# Tuning an antibody against a bacterial HMA domain

The surface this antibody covers is mostly helical, with acidic side chains set among small hydrophobic patches and a few loop residues. It belongs to a bacterial HMA domain-containing protein. All structures and binding effects here are model predictions, and experiments might tell a different story.

Target: MGISQEYAVRGMTCDHCVIAVTEEISALSGVISVDVDLVVNGNSRVSVASEHPLDANLVRVAVDEAGYEISD

Starting antibody Fv: VH: EVQLVESGGGLVKPGGSLRLSCAASGFTLSDYRMHWVRQTPEKRLEWVATIDRKGVLTYFPDSVKGRFTISRDNAKNSLYLQMNSLRAEDTAVYYCARSPRARGSDLRNAMDVWGQGTTVTVSS VL: DIVMTQTPLSLSVTPGQPASISCKSSQRLLRLYGYNSLNWYLQKPGQSPQLLIYYASNRASGVPDRFSGSGSGTDFTLKISRVEAEDVGVYYCMQTLKYPYTFGGGTKVEIK

The two are predicted to dock like this:
Amino acid sequence: MGISQEYAVRGMTCDHCVIAVTEEISALSGVISVDVDLVVNGNSRVSVASEHPLDANLVRVAVDEAGYEISD
Amino acid sequence: EVQLVESGGGLVKPGGSLRLSCAASGFTLSDYRMHWVRQTPEKRLEWVATIDRKGVLTYFPDSVKGRFTISRDNAKNSLYLQMNSLRAEDTAVYYCARSPRARGSDLRNAMDVWGQGTTVTVSS
Amino acid sequence: DIVMTQTPLSLSVTPGQPASISCKSSQRLLRLYGYNSLNWYLQKPGQSPQLLIYYASNRASGVPDRFSGSGSGTDFTLKISRVEAEDVGVYYCMQTLKYPYTFGGGTKVEIK
Repeated sequence: MGISQEYAVRGMTCDHCVIAVTEEISALSGVISVDVDLVVNGNSRVSVASEHPLDANLVRVAVDEAGYEISD
Repeated sequence: EVQLVESGGGLVKPGGSLRLSCAASGFTLSDYRMHWVRQTPEKRLEWVATIDRKGVLTYFPDSVKGRFTISRDNAKNSLYLQMNSLRAEDTAVYYCARSPRARGSDLRNAMDVWGQGTTVTVSS
Repeated sequence: DIVMTQTPLSLSVTPGQPASISCKSSQRLLRLYGYNSLNWYLQKPGQSPQLLIYYASNRASGVPDRFSGSGSGTDFTLKISRVEAEDVGVYYCMQTLKYPYTFGGGTKVEIK
């Protein structure tokens, strides 16, 4: 089954945003699946299932590569 | 204008190494995800490597993983491919290519600008 | 790995006539919201590849409207409504759904 981690991502407003974030996170080693609960004008909830704990810095880079940022 | 220019190709024996360079002009490299794609003598295109804007995330197919390293120097507007343990099947024209980082854009996985290519020949 | 199969391998077209190129993937390329992760490139003689179509159906900047892409899932088509001399070259499809990114084998288009 693996583990699950959630991230708050701001700036997502559209279908391309969801696709971009999903693609970048899914490409990280060990990622099984990504689910995005889009919240316009707020923090979208990104749930990541993975085989092992993900390096938080790599997730941050992936979200930034998609064009958005993780809320602290 | 917007341009990518590869260099560093040549003839090398199996087991050897080469370092390819890609010089970008007319745009800021740090705004773009970068790739290497090679074209074999049979004219097949093969994706070789991808690197994110910051040079932190790198991706390779199994055929070159562990032998090739991709890097970038954004201050010099340059992209590099280090190729080690070269094999005959690595013989190809190597292109660098860019993909835009565009928020809300469906172009982000497209390779919209390609260089002219540099030829690598691996032969005894 | 996702295998991309192009047909035909070559195509000889009378100028002004239409051309159609097929690309089939071994896995569905459709993502959320109906987007397909498939691009088309043209490599003219002596040149590097150039982007024609992204996300299966969107023309890249500067690409004439005689080029159109269609299809979804595993079956994709590139059409040229009226082939011109400058359209000769090798056409490649490429999937970007997942790594490794993979290309079709190419379709050579010639004027007869």

Numbering runs sequentially along each chain, without an antibody scheme. Antibody residues are marked heavy or light; unmarked residues are the target's. Each variant is compared with the parent sequence, the best design so far.

## Heavy D52T and light Y33F

Problem: Suppose we swap in heavy D52T and light Y33F. Is that an upgrade for binding?

Solution: Yes, a predicted upgrade, and both carry forward. In CDR-H2, heavy D52 puts a negative charge beside E65. Threonine keeps the contact and probably relieves repulsion. In CDR-L1, light F33 covers D15, V18 and I19 just as tyrosine does.

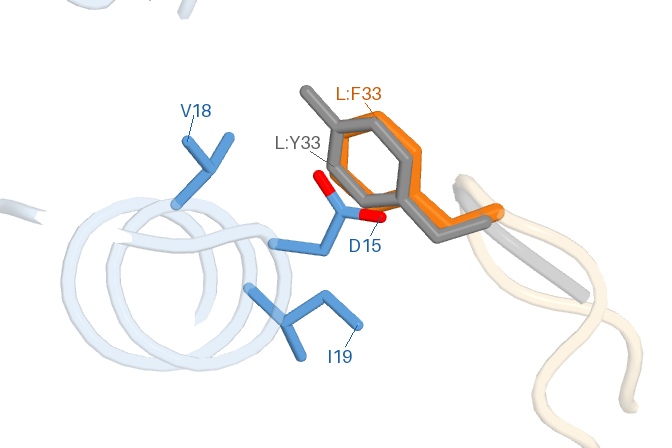
Light Y33F, old side chain gray and new orange, with target D15, V18 and I19 in blue. Dashes in these pictures mark polar contacts in a single prediction; the text counts only contacts that most of the models share.

## Heavy R101L and light Y35L

Problem: Do heavy R101L and light Y35L damage binding?

Solution: They don't; predicted binding is stable, and the parent sequence stays. Heavy 101 in CDR-H3 only grazes E65 either way. Light L35 keeps I19 but gives up tyrosine's hydrogen bond and packing with H16, which seem dispensable here.

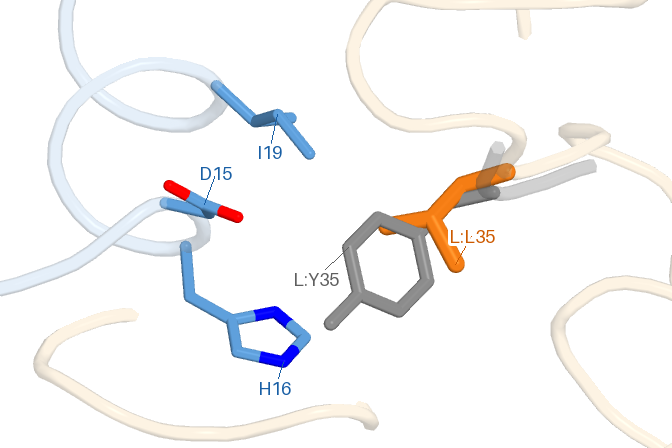
Light Y35L with target D15, H16 and I19.

## Heavy R103N and light F33Y

Problem: Is heavy R103N with light F33Y an improvement or a regression?

Solution: Neither; it is modelled on par and isn't kept. Heavy N103 loses arginine's hydrogen bond to the G67 backbone and most contact with Y68. Restoring the hydroxyl at light 33 leaves that ring's contacts unchanged.

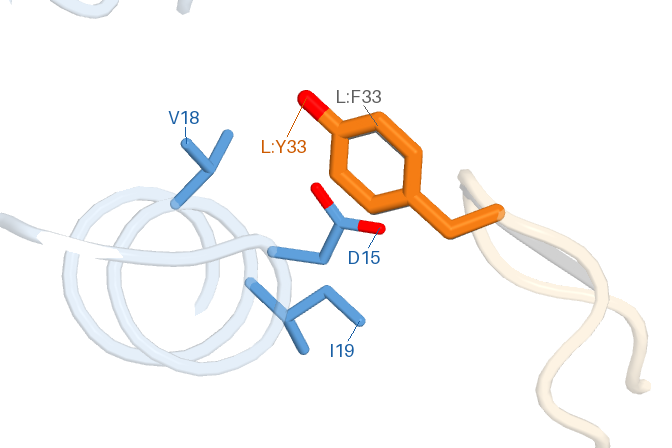
Light F33Y with target D15, V18 and I19.

## Heavy R53N, light L32F and light Y35F

Problem: Would heavy R53N, light L32F and light Y35F upgrade binding?

Solution: No, they are a large predicted downgrade. In the parent sequence, heavy R53 forms salt bridges with D64 and E65, light L32 brushes V18 and I19, and light Y35 hydrogen-bonds to H16. The variant cannot be placed reliably on the target, so blaming lost salt bridges is only a guess.

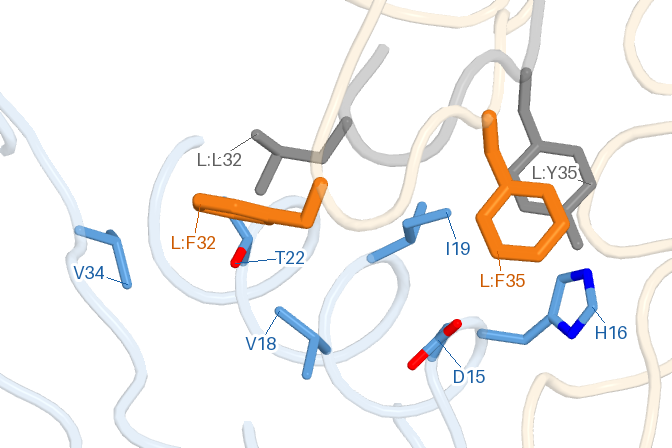
Light Y35F and L32F with target residues including H16, V18 and I19.

## Heavy R33H and R103Q

Problem: Do heavy R33H and R103Q harm binding?

Solution: They do; predicted binding suffers. In CDR-H1, heavy R33 bridges E24 and E65, whereas histidine only hydrogen-bonds to E24. Heavy R53 also loses its E65 salt bridge, though its neighbors gain hydrogen bonds. Since heavy Q103 retains G67 and Y68, weaker charge pairing is the likelier cause.

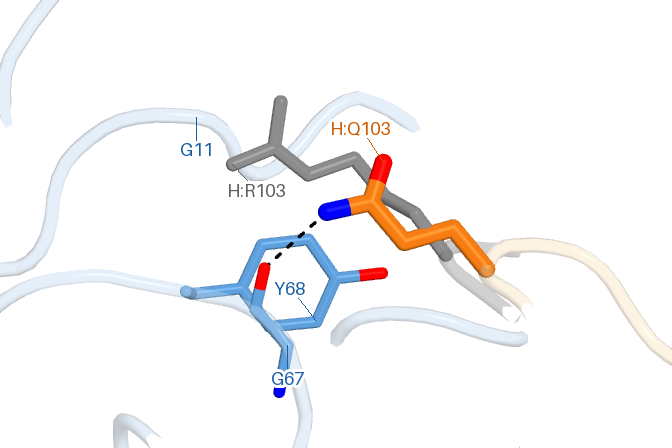
Heavy R103Q with target G11, G67 and Y68.

## Heavy R33I and light L32D

Problem: Does heavy R33I with light L32D improve on the parent sequence or regress?

Solution: It is a computed regression. Heavy I33 cannot form arginine's salt bridges and merely skims E65, while light 32 stays marginal near I19. This again suggests that E24 and E65 favor a positive partner at heavy 33.

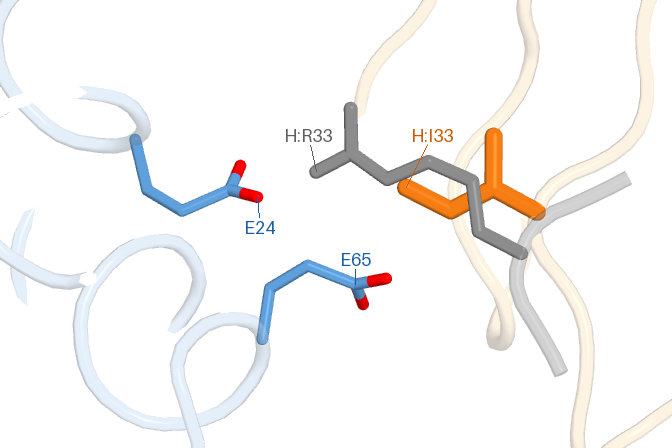
Heavy R33I with target E24 and E65.

## Heavy D106R and light R31I

Problem: Suppose we introduce heavy D106R and light R31I. Is that an upgrade?

Solution: Yes, a predicted upgrade, and both join the parent sequence. Heavy R106 still rests against H16 and adds a hydrogen bond to it. Light I31 trades an E23 salt bridge for hydrophobic contact with I19. Either could help, as could removing an acid near this acidic surface.

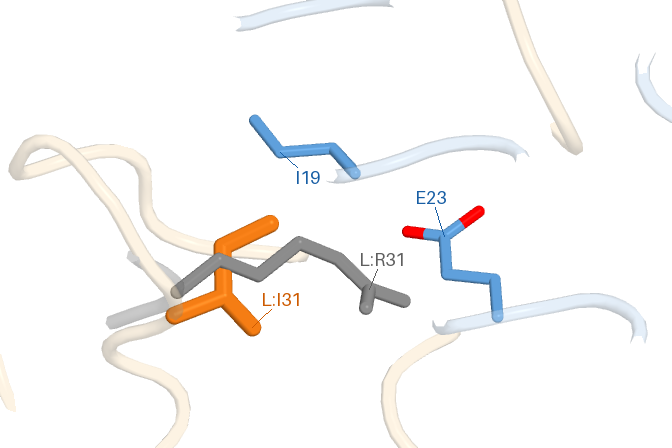
Light R31I with target I19 and E23.

## Heavy Y59I and light Y35N

Problem: Do heavy Y59I and light Y35N damage binding?

Solution: They do; modelled binding suffers badly. Heavy I59 loses tyrosine's contact with A27, and nearby heavy L57 lets go of L28 and V61. Light N35 keeps I19 but loses H16, and new contacts elsewhere don't compensate. Losing H16 is tolerated in the light Y35L variant, so suspicion falls on the lost hydrophobic packing or on polar asparagine beside I19.

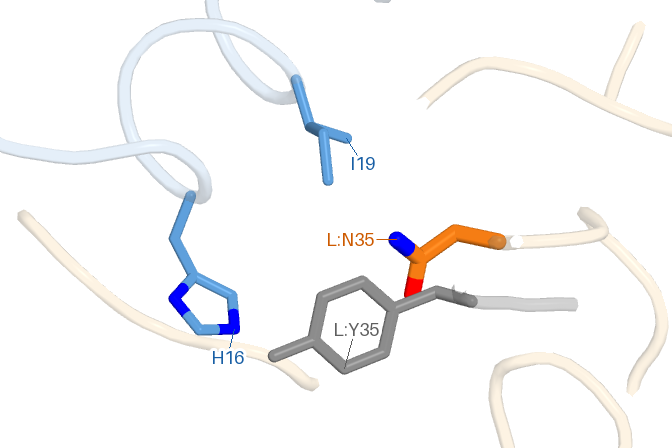
Light Y35N with target H16 and I19.

## Heavy V56A, R103F and R108L

Problem: Are heavy V56A, R103F and R108L together an improvement or a regression?

Solution: A predicted regression. Heavy A56 still reaches V61, but heavy F103 leaves G67 and Y68, and heavy L108 loses A20 and the salt bridges to E23 and E24. Light Y35 also releases H16. Because heavy 103 tolerates asparagine, losing heavy R108 is a plausible main cost.

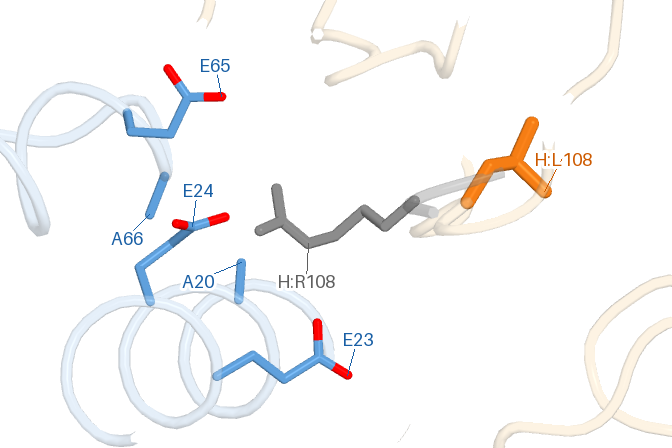
Heavy R108L with target residues including A20, E23 and E24.

## Heavy R53N and light F33Q

Problem: Would swapping in heavy R53N and light F33Q be an upgrade?

Solution: No, a steep computed downgrade. Short, neutral heavy N53 loses the salt bridges and hydrogen bonds with D64 and E65. Light Q33 has no lasting hold on D15, V18 or I19. Two separate patches lose partners at once, so their shares are unclear.

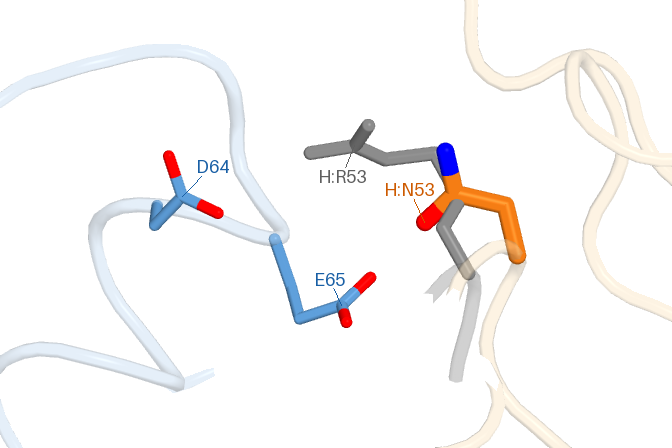
Heavy R53N with target D64 and E65.

## Heavy V56I, heavy L107G and light L97R

Problem: Do heavy V56I, heavy L107G and light L97R hurt binding?

Solution: They don't; predicted binding improves, and all three carry forward. Heavy I56 meets V61 as valine does, with a larger side chain. Heavy 107 and light 97 make no consistent target contact before or after, and heavy R101 loses salt bridges it has in the parent sequence, to E24 and E65. The contacts don't explain this gain.

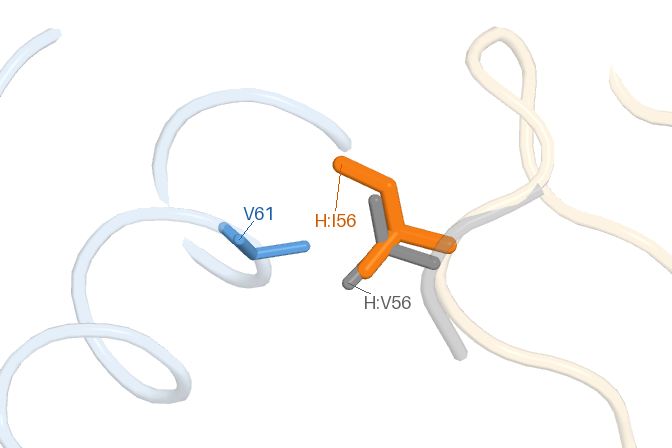
Heavy V56I with target V61.

## Heavy R101Y and A102G

Problem: Is heavy R101Y plus heavy A102G a step forward or back?

Solution: A predicted step back. Unlike the unengaged arginine, heavy Y101 hydrogen-bonds to E23 and E24 and lies against E24, E65 and A66. Heavy 102 remains peripheral. However, heavy R53 loses its D64 salt bridge, heavy L57 loses L28, and heavy R108 loses packing against E24. The new contacts may come at the expense of better ones.

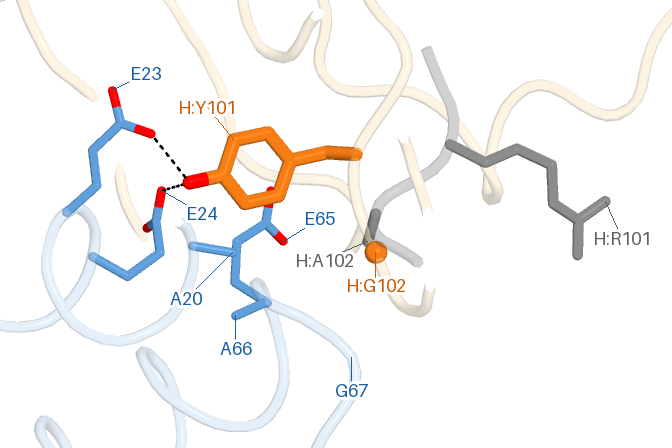
Heavy R101Y and A102G with target residues including E23, E24, E65 and A66.

## Heavy R103K and light T96V

Problem: Suppose we try heavy R103K and light T96V. Is that an upgrade?

Solution: No, the prediction is more of a wash, and neither is kept. Heavy K103 stays against G67 and Y68 without arginine's hydrogen bond, which again looks optional. Light 96 has no stable target contact either way.

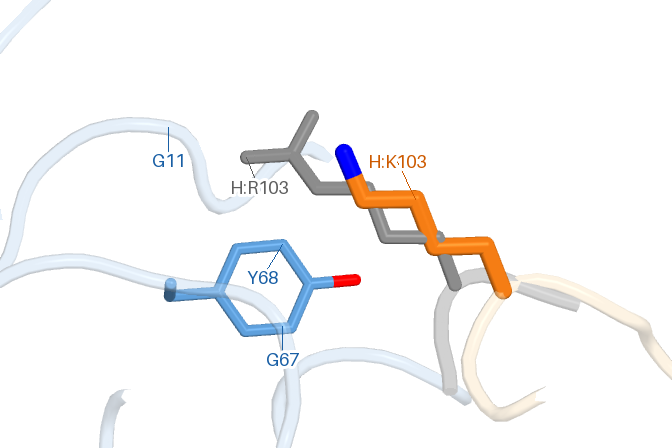
Heavy R103K with target G11, G67 and Y68.

## Heavy A102G and R103K

Problem: Do heavy A102G and R103K weaken binding?

Solution: They don't; computed binding holds steady, and the parent sequence stands. Glycine drops faint contacts with E65 and A66, and lysine behaves as before. Heavy R53 exchanges its D64 salt bridge for a hydrogen bond to the E65 backbone. That also happens in the heavy R101Y variant, so it probably doesn't explain that decline alone.

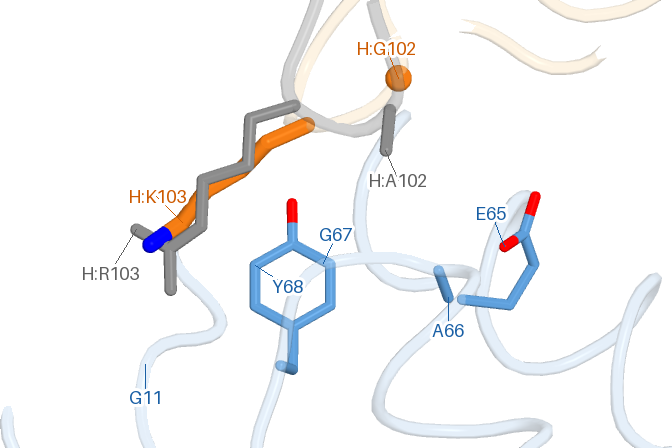
Heavy R103K and A102G with target G11, E65, A66, G67 and Y68.

## Heavy T52D and light I31L

Problem: Is heavy T52D with light I31L an improvement or a regression?

Solution: A modelled regression. Aspartate returns a negative charge to the side of E65, while light L31 only brushes I19 and E23 where isoleucine sits against I19. Repulsion and looser packing may both contribute.

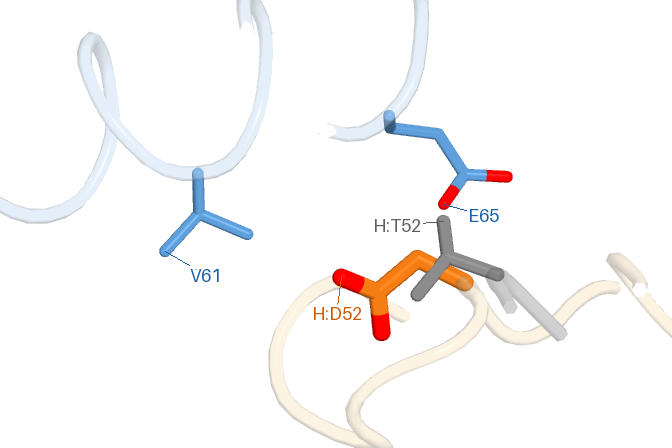
Heavy T52D with target V61 and E65.

## Heavy S105I and light Y55V

Problem: Would heavy S105I and light Y55V upgrade binding?

Solution: No, they are a predicted wash and aren't kept. Heavy 105 loses a glancing contact with H16, and light 55 in CDR-L2 loses similar ones with H16 and I19. Light Y35's hydrogen bond to H16 also goes, suggesting that this part of the site is forgiving.

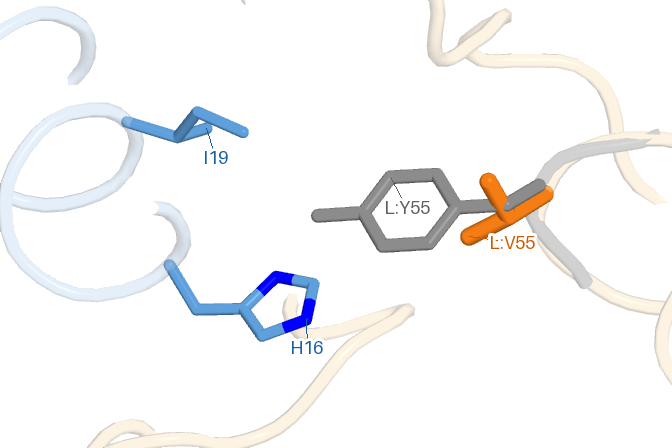
Light Y55V with target H16 and I19.

## The overall best design

The best design carries heavy D52T, V56I, D106R and L107G, plus light R31I, Y33F and L97R. It is predicted to bind far better than the start, with moderate confidence in the modelled interface.

Final sequence: VH: EVQLVESGGGLVKPGGSLRLSCAASGFTLSDYRMHWVRQTPEKRLEWVATITRKGILTYFPDSVKGRFTISRDNAKNSLYLQMNSLRAEDTAVYYCARSPRARGSRGRNAMDVWGQGTTVTVSS VL: DIVMTQTPLSLSVTPGQPASISCKSSQRLLILFGYNSLNWYLQKPGQSPQLLIYYASNRASGVPDRFSGSGSGTDFTLKISRVEAEDVGVYYCMQTRKYPYTFGGGTKVEIK

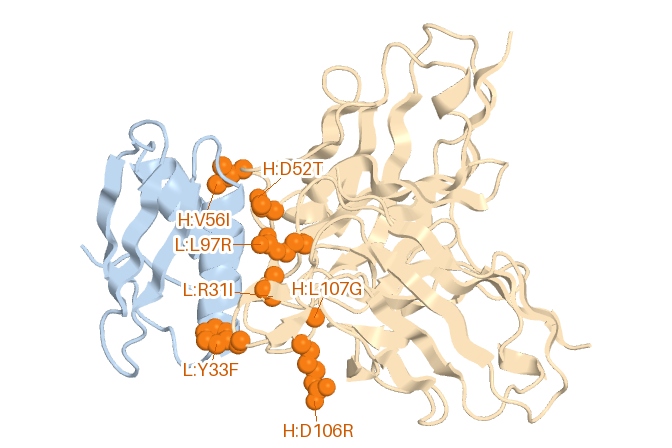
The final complex, target pale blue and antibody pale orange, with side chains that differ from the start as orange spheres.

## What this target wants

Every variant combines mutations, so lessons about single positions are inferences. The predictions favor arginines facing the acids: heavy R33 at E24 and E65, heavy R53 at D64 and E65, and heavy R108 at E23 and E24. Beside E65, they prefer neutral threonine at heavy 52.

They also favor hydrophobic cover around those charges: heavy I56 and L57 over V61, heavy Y59 on A27, light I31 on I19, and an aromatic ring at light 33 across D15, V18 and I19. Light 35 appears to accept tyrosine or leucine, and heavy 103 arginine, lysine or asparagine.

The predictions argue against placing an acid next to E65, removing the central arginines, or putting polar amides in place of the rings over I19. Extra contacts alone are no guarantee of better predicted binding, especially when established ones slip.